The binder covers a largely helical surface of a HEAT repeat domain-containing protein from Solimonas. One stretch offers a tyrosine among alanines, valines and a few charged side chains; beyond a short loop, another carries a histidine and a cluster of arginines.

The target sequence: MNSILTRLLLDVLRAASAETYLKAQDEALPLAARQYGELAAEAQDNPDPALRIEALELVALLGQADADNLLLACIHGDTESRVAEHAKALLYRLTVARNVMESGQMSEAGLAEHQARRRRRSAEARYRK

The starting design, a 63-residue minibinder: SLEEIRKDLEEDSEEGLEFHFEDLVDFLPKKQQKKYRKEMKAAKTKKEMIEVILDVFEQAMSN

This is the structural model for those sequences.
């Protein structure tokens, strides 16, 4: 069954440019937050590894308390190496982000700016040759 | 642990290593970013790139 969240993830995956990719993520994020359980299921169970990766990106952007556990589950449980490696990269970044917040090295606003810069950098790298 | 991270990084391509570097270095103050970007640019092997990335990670995790 195709959920609305799955269709929004497909829009993210099929984006033709960095700008369209960022817009598609922005469109998906409110629903992903409201239906976080479905987002987590997409990240773990969607048959397309590319869609699992895009769901994991949204998990990381939302940064809810259980993100670390979900990423660890994918690192250890996903049969596709590219998904597991992507989850590792996200976990490394979230681990550092949590540390700089908790230690007071970076404000909440500073972390939001970091996330925005990372989103832009990642999107641009995705479409660079 | 750093050893686990090192082993994970050894499995990445150079492109992947540059991506990890950019993700992590952006957490540091701009003066430190300049230092590590210079070190990363000077790195000639994957092994050297990994050592820079581990240094950045350790710096970001230190108090």
């Amino acid at each position: 069954m195709n959920s609305i969240l799955t269709r929004l993830l497909l829009d993210v995956l099929r984006a033709a440019s960095a700008e369209t990719y960022l817009k598609a993520q922005d469109e998906a994020l409110p629903l992903a937050a409201r239906q976080y359980g479905e987002l987590a299921a997409e990240a773990q169970d969607n048959p397309d590894p590319a869609l699992r990766i895009e769901a994991l990106e949204l998990v990381a952007l939302l940064g809810q308390a259980d993100a670390d556990n979900l990423l660890l589950a994918c690192i250890h449980g996903d049969t596709e190496s590219r998904v597991a490696e992507h989850a590792k990269a996200l976990l490394y970044r979230l681990t550092v982000a949590r540390n700089v917040m908790e230690s007071g090295q970076m404000s909440e606003a500073g972390l939001a700016e970091h996330q925005a810069r990372r989103r832009r950098r990642s999107a641009e790298a995705r479409y660079r040759k | 642990s750093l050893e686990e991270i090192r082993k994970d990084l050894e499995e990445d391509s150079e492109e992947g290593l540059e991506f990890h570097f950019e993700d992590l270095v952006d957490f540091l103050p701009k003066k430190q970013q300049k230092k590590y970007r210079k070190e990363m640019k000077a790195a000639k092997t994957k092994k050297e790139m990994i050592e820079v990335i581990l240094d950045v990670f350790e710096q970001a995790m230190s108090n």

None of these binders has been made or tested, and all structures and binding effects are computed. Each round applies one edit to the template, the best design so far. The first template has no reliably modelled position on the target.

Round 1 introduces Met61Lys into the binder's fourth helix and produces a predicted loss in binding. A hydrophobic side chain becomes a positively charged one, but neither version can be placed on the target with confidence, so contacts cannot explain the loss. Met61 stays.

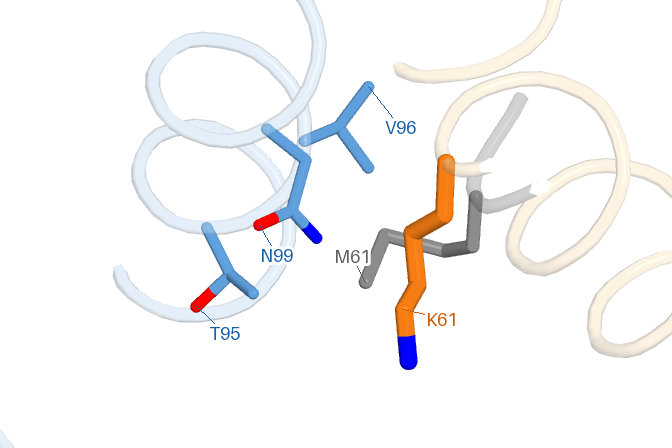
Met61Lys near the target's Thr95, Val96 and Asn99, with the old side chain gray, the new one orange and target residues blue. These views use one predicted model apiece and draw its polar contacts as dashes; the text goes by what most predictions agree on, which may be fewer bonds.

In round 2, His20Phe, applied to the second helix, yields a much tighter binder in the prediction. The complex now takes a defined shape, with Phe20 resting against the target's Ala89 and Tyr92. A methyl group and an aromatic ring probably suit nonpolar phenylalanine better than histidine, whose ring nitrogens need hydrogen-bond partners when buried. This design becomes the template.

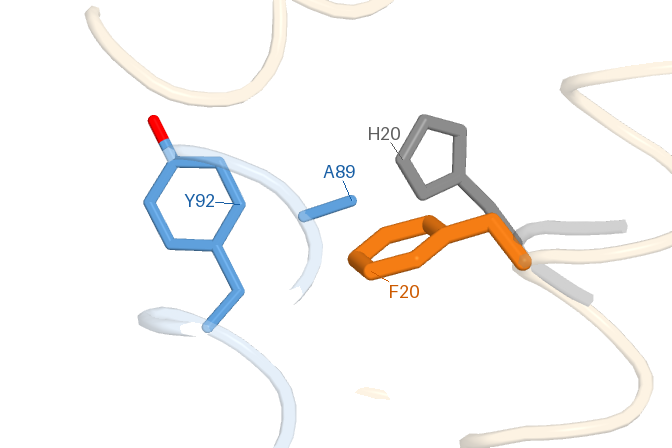
His20Phe with the target's Ala89 and Tyr92.

Round 3 tries Asp26Thr, also in the second helix, and computed affinity falls far below the template's. Asp26 lies against the target's His114 and forms a salt bridge with Arg117. Neutral threonine cannot supply that charge pairing, which may be why the variant has no dependable placement. The edit is dropped.

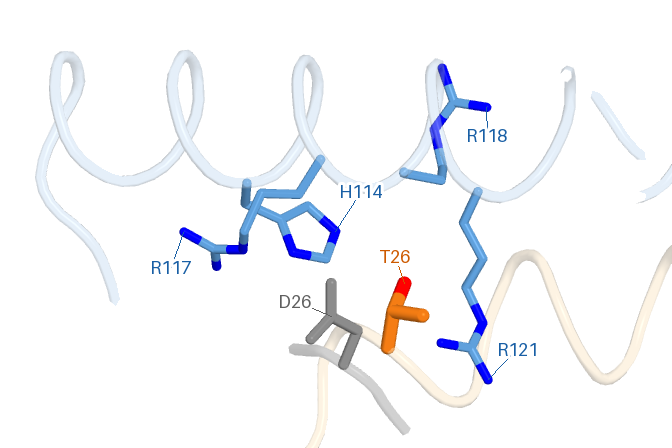
Asp26Thr near the target's His114, Arg117, Arg118 and Arg121.

Round 4's edit, Glu22Ser, appears in the model to compromise binding severely. Glu22, one helical turn before Asp26, leans on the target's Arg121, while with serine the binder's position becomes uncertain. No salt bridge is modelled here, but glutamate's reach and its negative charge beside an arginine plausibly both help, and serine has neither. Glu22 is kept.

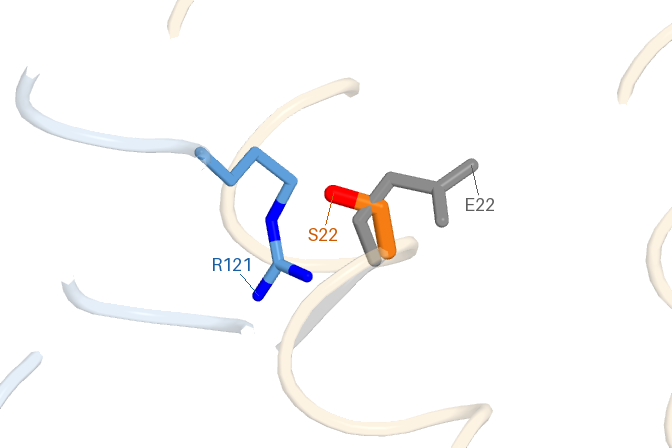
Glu22Ser and the target's Arg121, with the variant laid onto the earlier design's pose.

For round 5, Phe20Trp, the predicted outcome is a loss of affinity. Tryptophan meets the same target residues as phenylalanine, Ala89 and Tyr92, but the binder's Asp8 loses its contact with Tyr92. The larger ring may disturb the fit around the tyrosine, so the template retains Phe20.

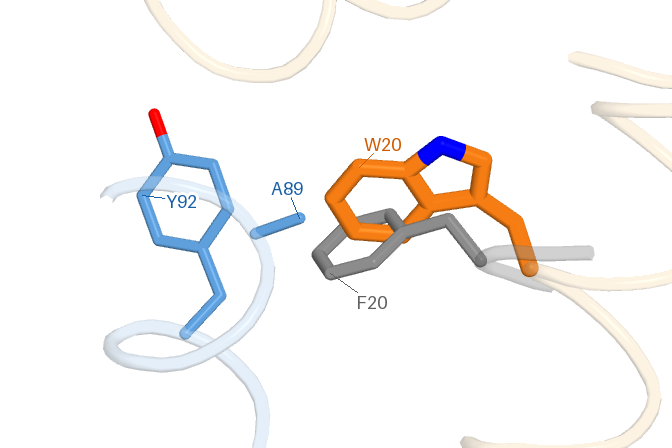
Phe20Trp with the target's Ala89 and Tyr92.

Swap in Ala60Asn in round 6, and the binder is expected to end up much weaker. Ala60, in the fourth helix, makes a backbone hydrogen bond to the target's Asn99; the variant cannot be positioned reliably. Asparagine has the same backbone groups, so the likelier trouble is a larger side chain where the helix comes close to the target. Alanine remains.

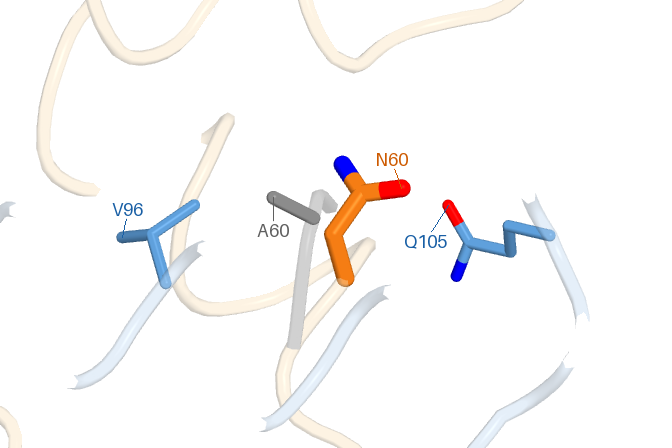
Ala60Asn near the target's Val96 and Gln105.

Introduced into the template in round 7, Asp26Pro produces a large predicted loss in binding. The contact with the target's His114 and the salt bridge to Arg117 give way to an ill-defined complex. Proline removes the charge, as threonine does, and may also distort the helix because it lacks a backbone amide hydrogen. It is not carried forward.

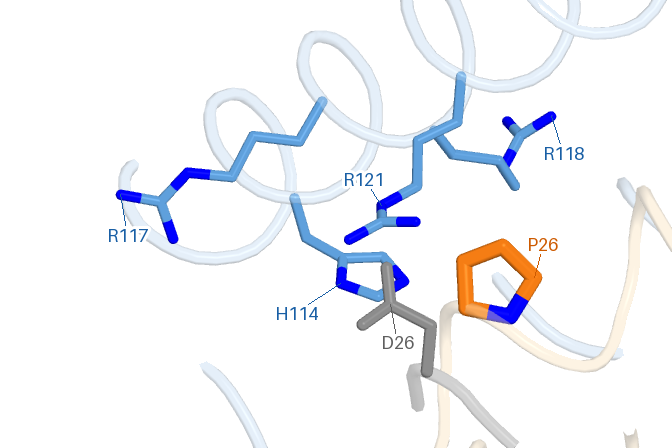
Asp26Pro near the target's His114, Arg117, Arg118 and Arg121.

Asp26Gln, applied in round 8, yields a far looser modelled binder, again with no settled position. Glutamine is comfortable in helices and can form hydrogen bonds, but it cannot reproduce aspartate's salt bridge to the target's Arg117. That points toward the missing charge as the problem these replacements share. The template is unchanged.

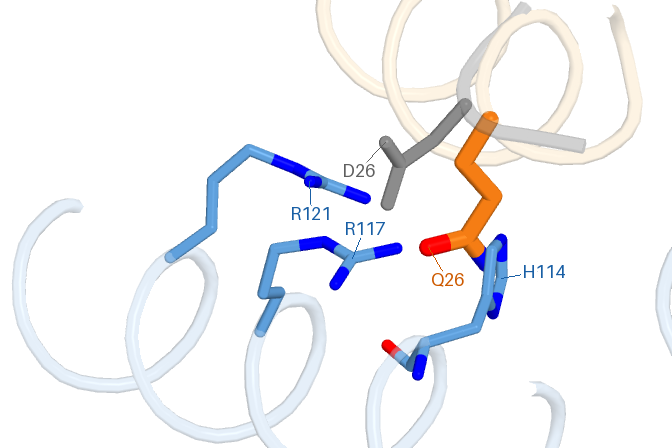
Asp26Gln and the target's His114, Arg117 and Arg121, with the variant laid onto the earlier design's pose.

Round 9 brings Asp23Phe to the second helix, with predicted affinity sharply decreased. Asp23 forms salt bridges with the target's Arg118 and Arg121, touches Arg93 and Arg118, and takes part in a backbone hydrogen bond with His114. With phenylalanine, no trustworthy arrangement emerges. A bulky neutral ring is presumably a poor substitute for a small anion among arginines, and Asp23 stays.

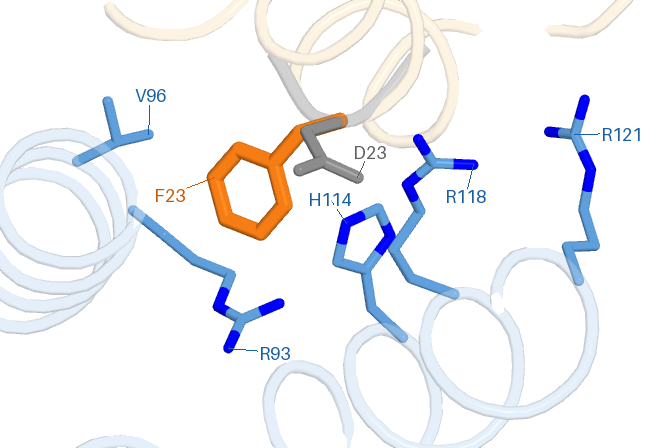
Asp23Phe near the target's Arg93, Val96, His114, Arg118 and Arg121.

In round 10, Ile5Leu in the first helix appears to boost computed binding. Both side chains sit against the target's Tyr92, but with leucine the binder's Phe57 also reaches that ring, while Met61 loses a backbone hydrogen bond to the target's Asn99. Moving the side chain's branch one carbon outward may let the helices settle more snugly around the tyrosine. Leu5 joins Phe20 in the template.

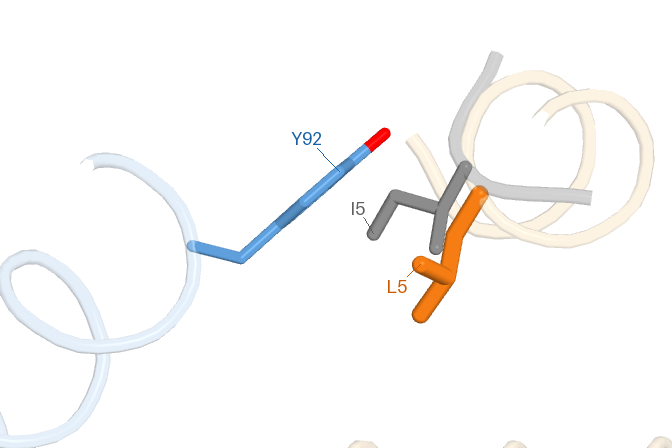
Ile5Leu with the target's Tyr92.

Round 11 tests Leu5Phe, and the prediction is essentially no change in affinity. Phenylalanine keeps the contact with the target's Tyr92, but the binder's Phe57 loses its own. The bigger ring perhaps makes up for the contact it costs. With no clear gain, the template keeps leucine.

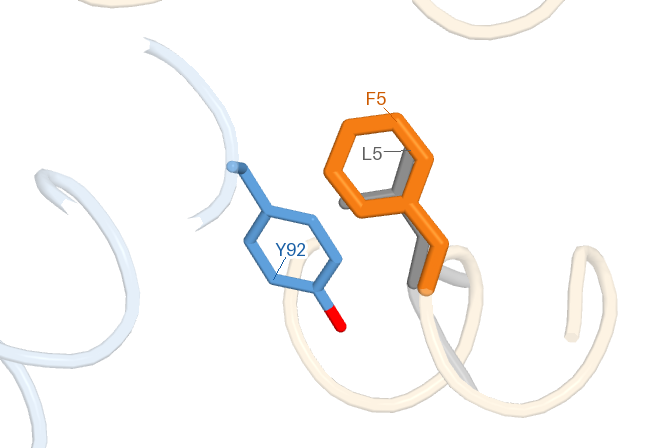
Leu5Phe with the target's Tyr92.

Put in Ala60Met in round 12, and the modelled binder ends up far weaker. Alanine's backbone hydrogen bond to the target's Asn99 is no longer evident, since the whole placement becomes doubtful. Hydrophobic methionine fares as poorly as polar asparagine, suggesting that size matters more here than polarity. Ala60 is retained.

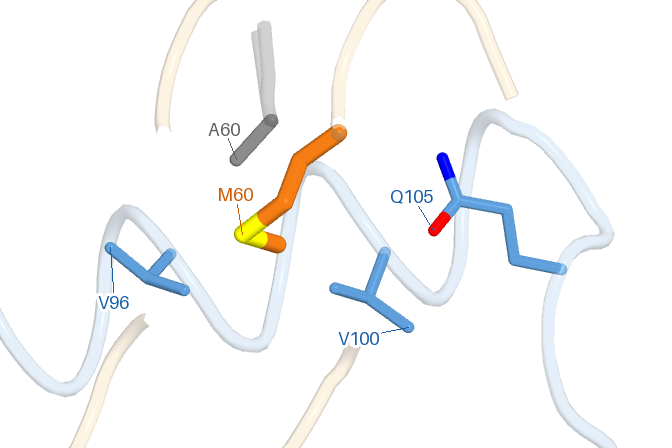
Ala60Met near the target's Val96, Val100 and Gln105.

Round 13 introduces Leu5His, which produces a steep drop in predicted binding. Histidine touches the target's Tyr92, as leucine does, and even adds a hydrogen bond to it, so the contacts alone do not account for the result. One reading is that the bond cannot repay the cost of burying a polar ring in a spot suited to hydrocarbon. Leu5 stays.

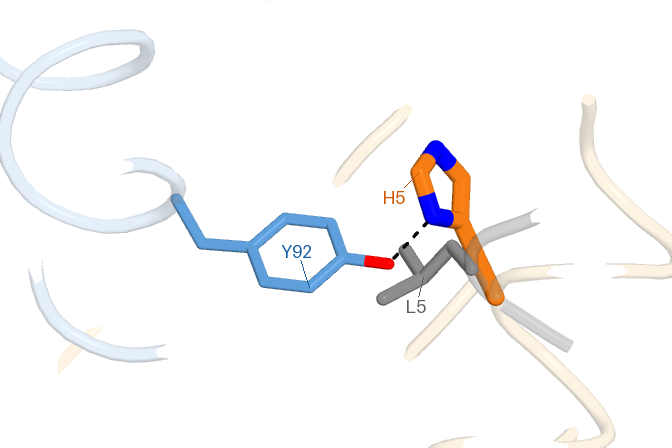
Leu5His with the target's Tyr92.

Applied in round 14, Asp26Ser yields a binder predicted to be much looser. This variant does have a defined position: serine hydrogen-bonds to the target's His114, but aspartate's salt bridge to Arg117 is gone. All four replacements tried here lack the negative charge, and a neutral hydrogen bond seems unable to stand in for it. The edit is set aside.

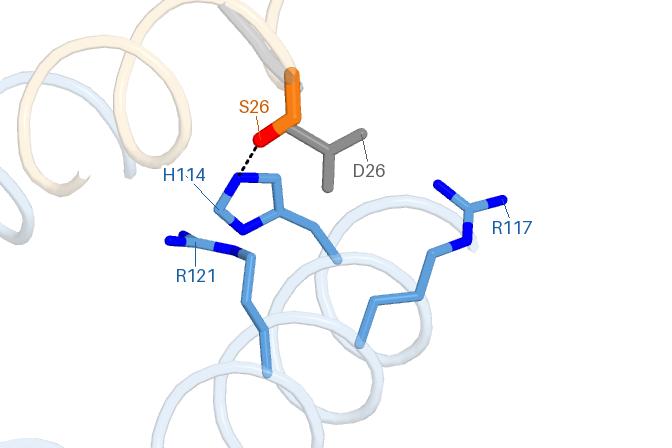
Asp26Ser with the target's His114, Arg117 and Arg121.

With Glu22Asp in round 15, computed affinity decreases relative to the template. Aspartate preserves both the charge and the contact with the target's Arg121, and the loss is milder than serine's was against the earlier template. Charge may therefore supply part of the benefit, with glutamate's extra methylene or greater helix preference supplying the rest. Glu22 remains.

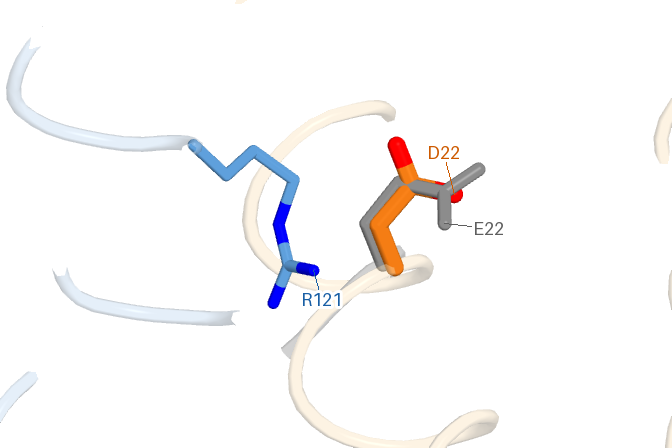
Glu22Asp with the target's Arg121.

Round 16's Asp23Trp appears, by the prediction, to compromise binding heavily. Aspartate bridges the target's Arg118 and Arg121 and also contacts Arg93 and His114, whereas the tryptophan variant finds no convincing position. Aromatic rings can stack on arginines, but as with phenylalanine, that seems no compensation for added bulk and two lost salt bridges. The template keeps Asp23.

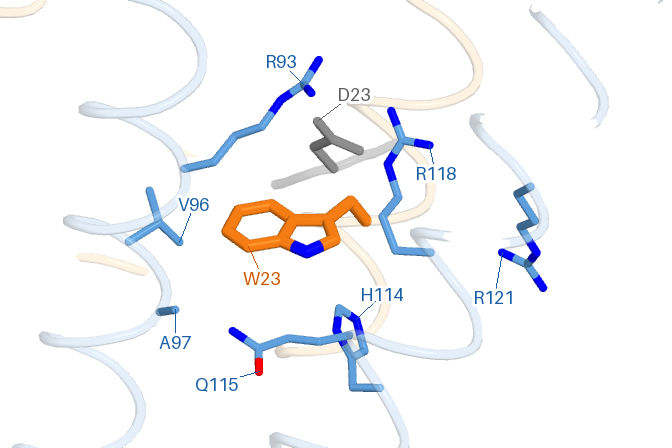
Asp23Trp near the target's Arg93, His114, Arg118 and Arg121.

For round 17, Asp12Phe in the loop between the first two helices, the predicted outcome is a large gain of affinity. Asp12 has no consistent contact with the target, while Phe12 lies across the target's Glu85, Lys88 and Ala89. The ring probably covers the alanine and the hydrocarbon stems of the two charged residues, and removing a negative charge near Glu85 may also help. The binder's Met61 loses contact with the target's Thr95, but the edit is carried forward.

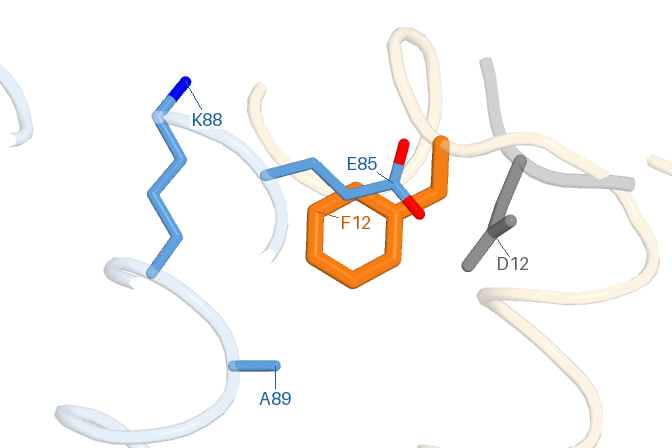
Asp12Phe with the target's Glu85, Lys88 and Ala89.

That design is the best overall. It carries Ile5Leu, Asp12Phe and His20Phe, has a confidently modelled interface, and is predicted to bind far better than the starting design.

The final sequence: SLEELRKDLEEFSEEGLEFFFEDLVDFLPKKQQKKYRKEMKAAKTKKEMIEVILDVFEQAMSN

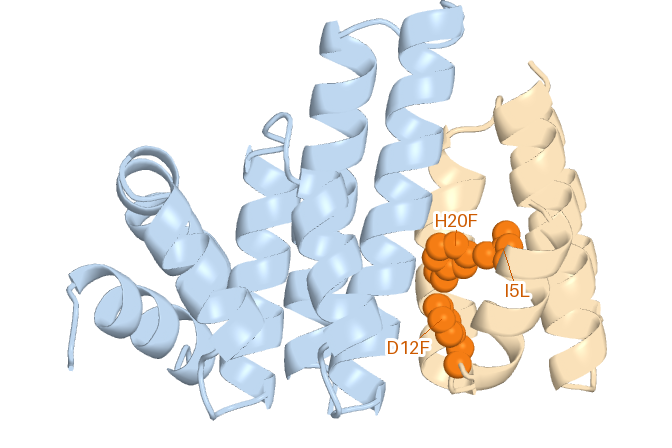
The final complex, with the target pale blue, the binder pale orange and the side chains that differ from the start as orange spheres.

On this target, the predictions favor nonpolar cover around Ala89 and Tyr92: phenylalanine at binder positions 12 and 20, and leucine or phenylalanine at 5. They disfavor histidine at 5 or 20, and tryptophan at 20. The binder's Leu24, Phe27, Phe57 and Met61 continue the cover over the target's Val96, while Asp8 pairs with the target's Lys88 and hydrogen-bonds to Tyr92. Phe19 rests on the target's Arg121 and Ser122, and Asn63 meets its Gln105. These supporting roles are read from the modelled structure; of these residues, only Met61 is edited in any round.

Facing the target's Arg117, Arg118 and Arg121, the predictions favor acidic side chains on the binder's second helix: glutamate at 22 and aspartate at 23 and 26. Every neutral replacement tried at those positions brings a large predicted loss. At binder position 60, where the backbone meets the target's Asn99, they favor keeping a small alanine and avoiding larger side chains, whether polar or hydrophobic.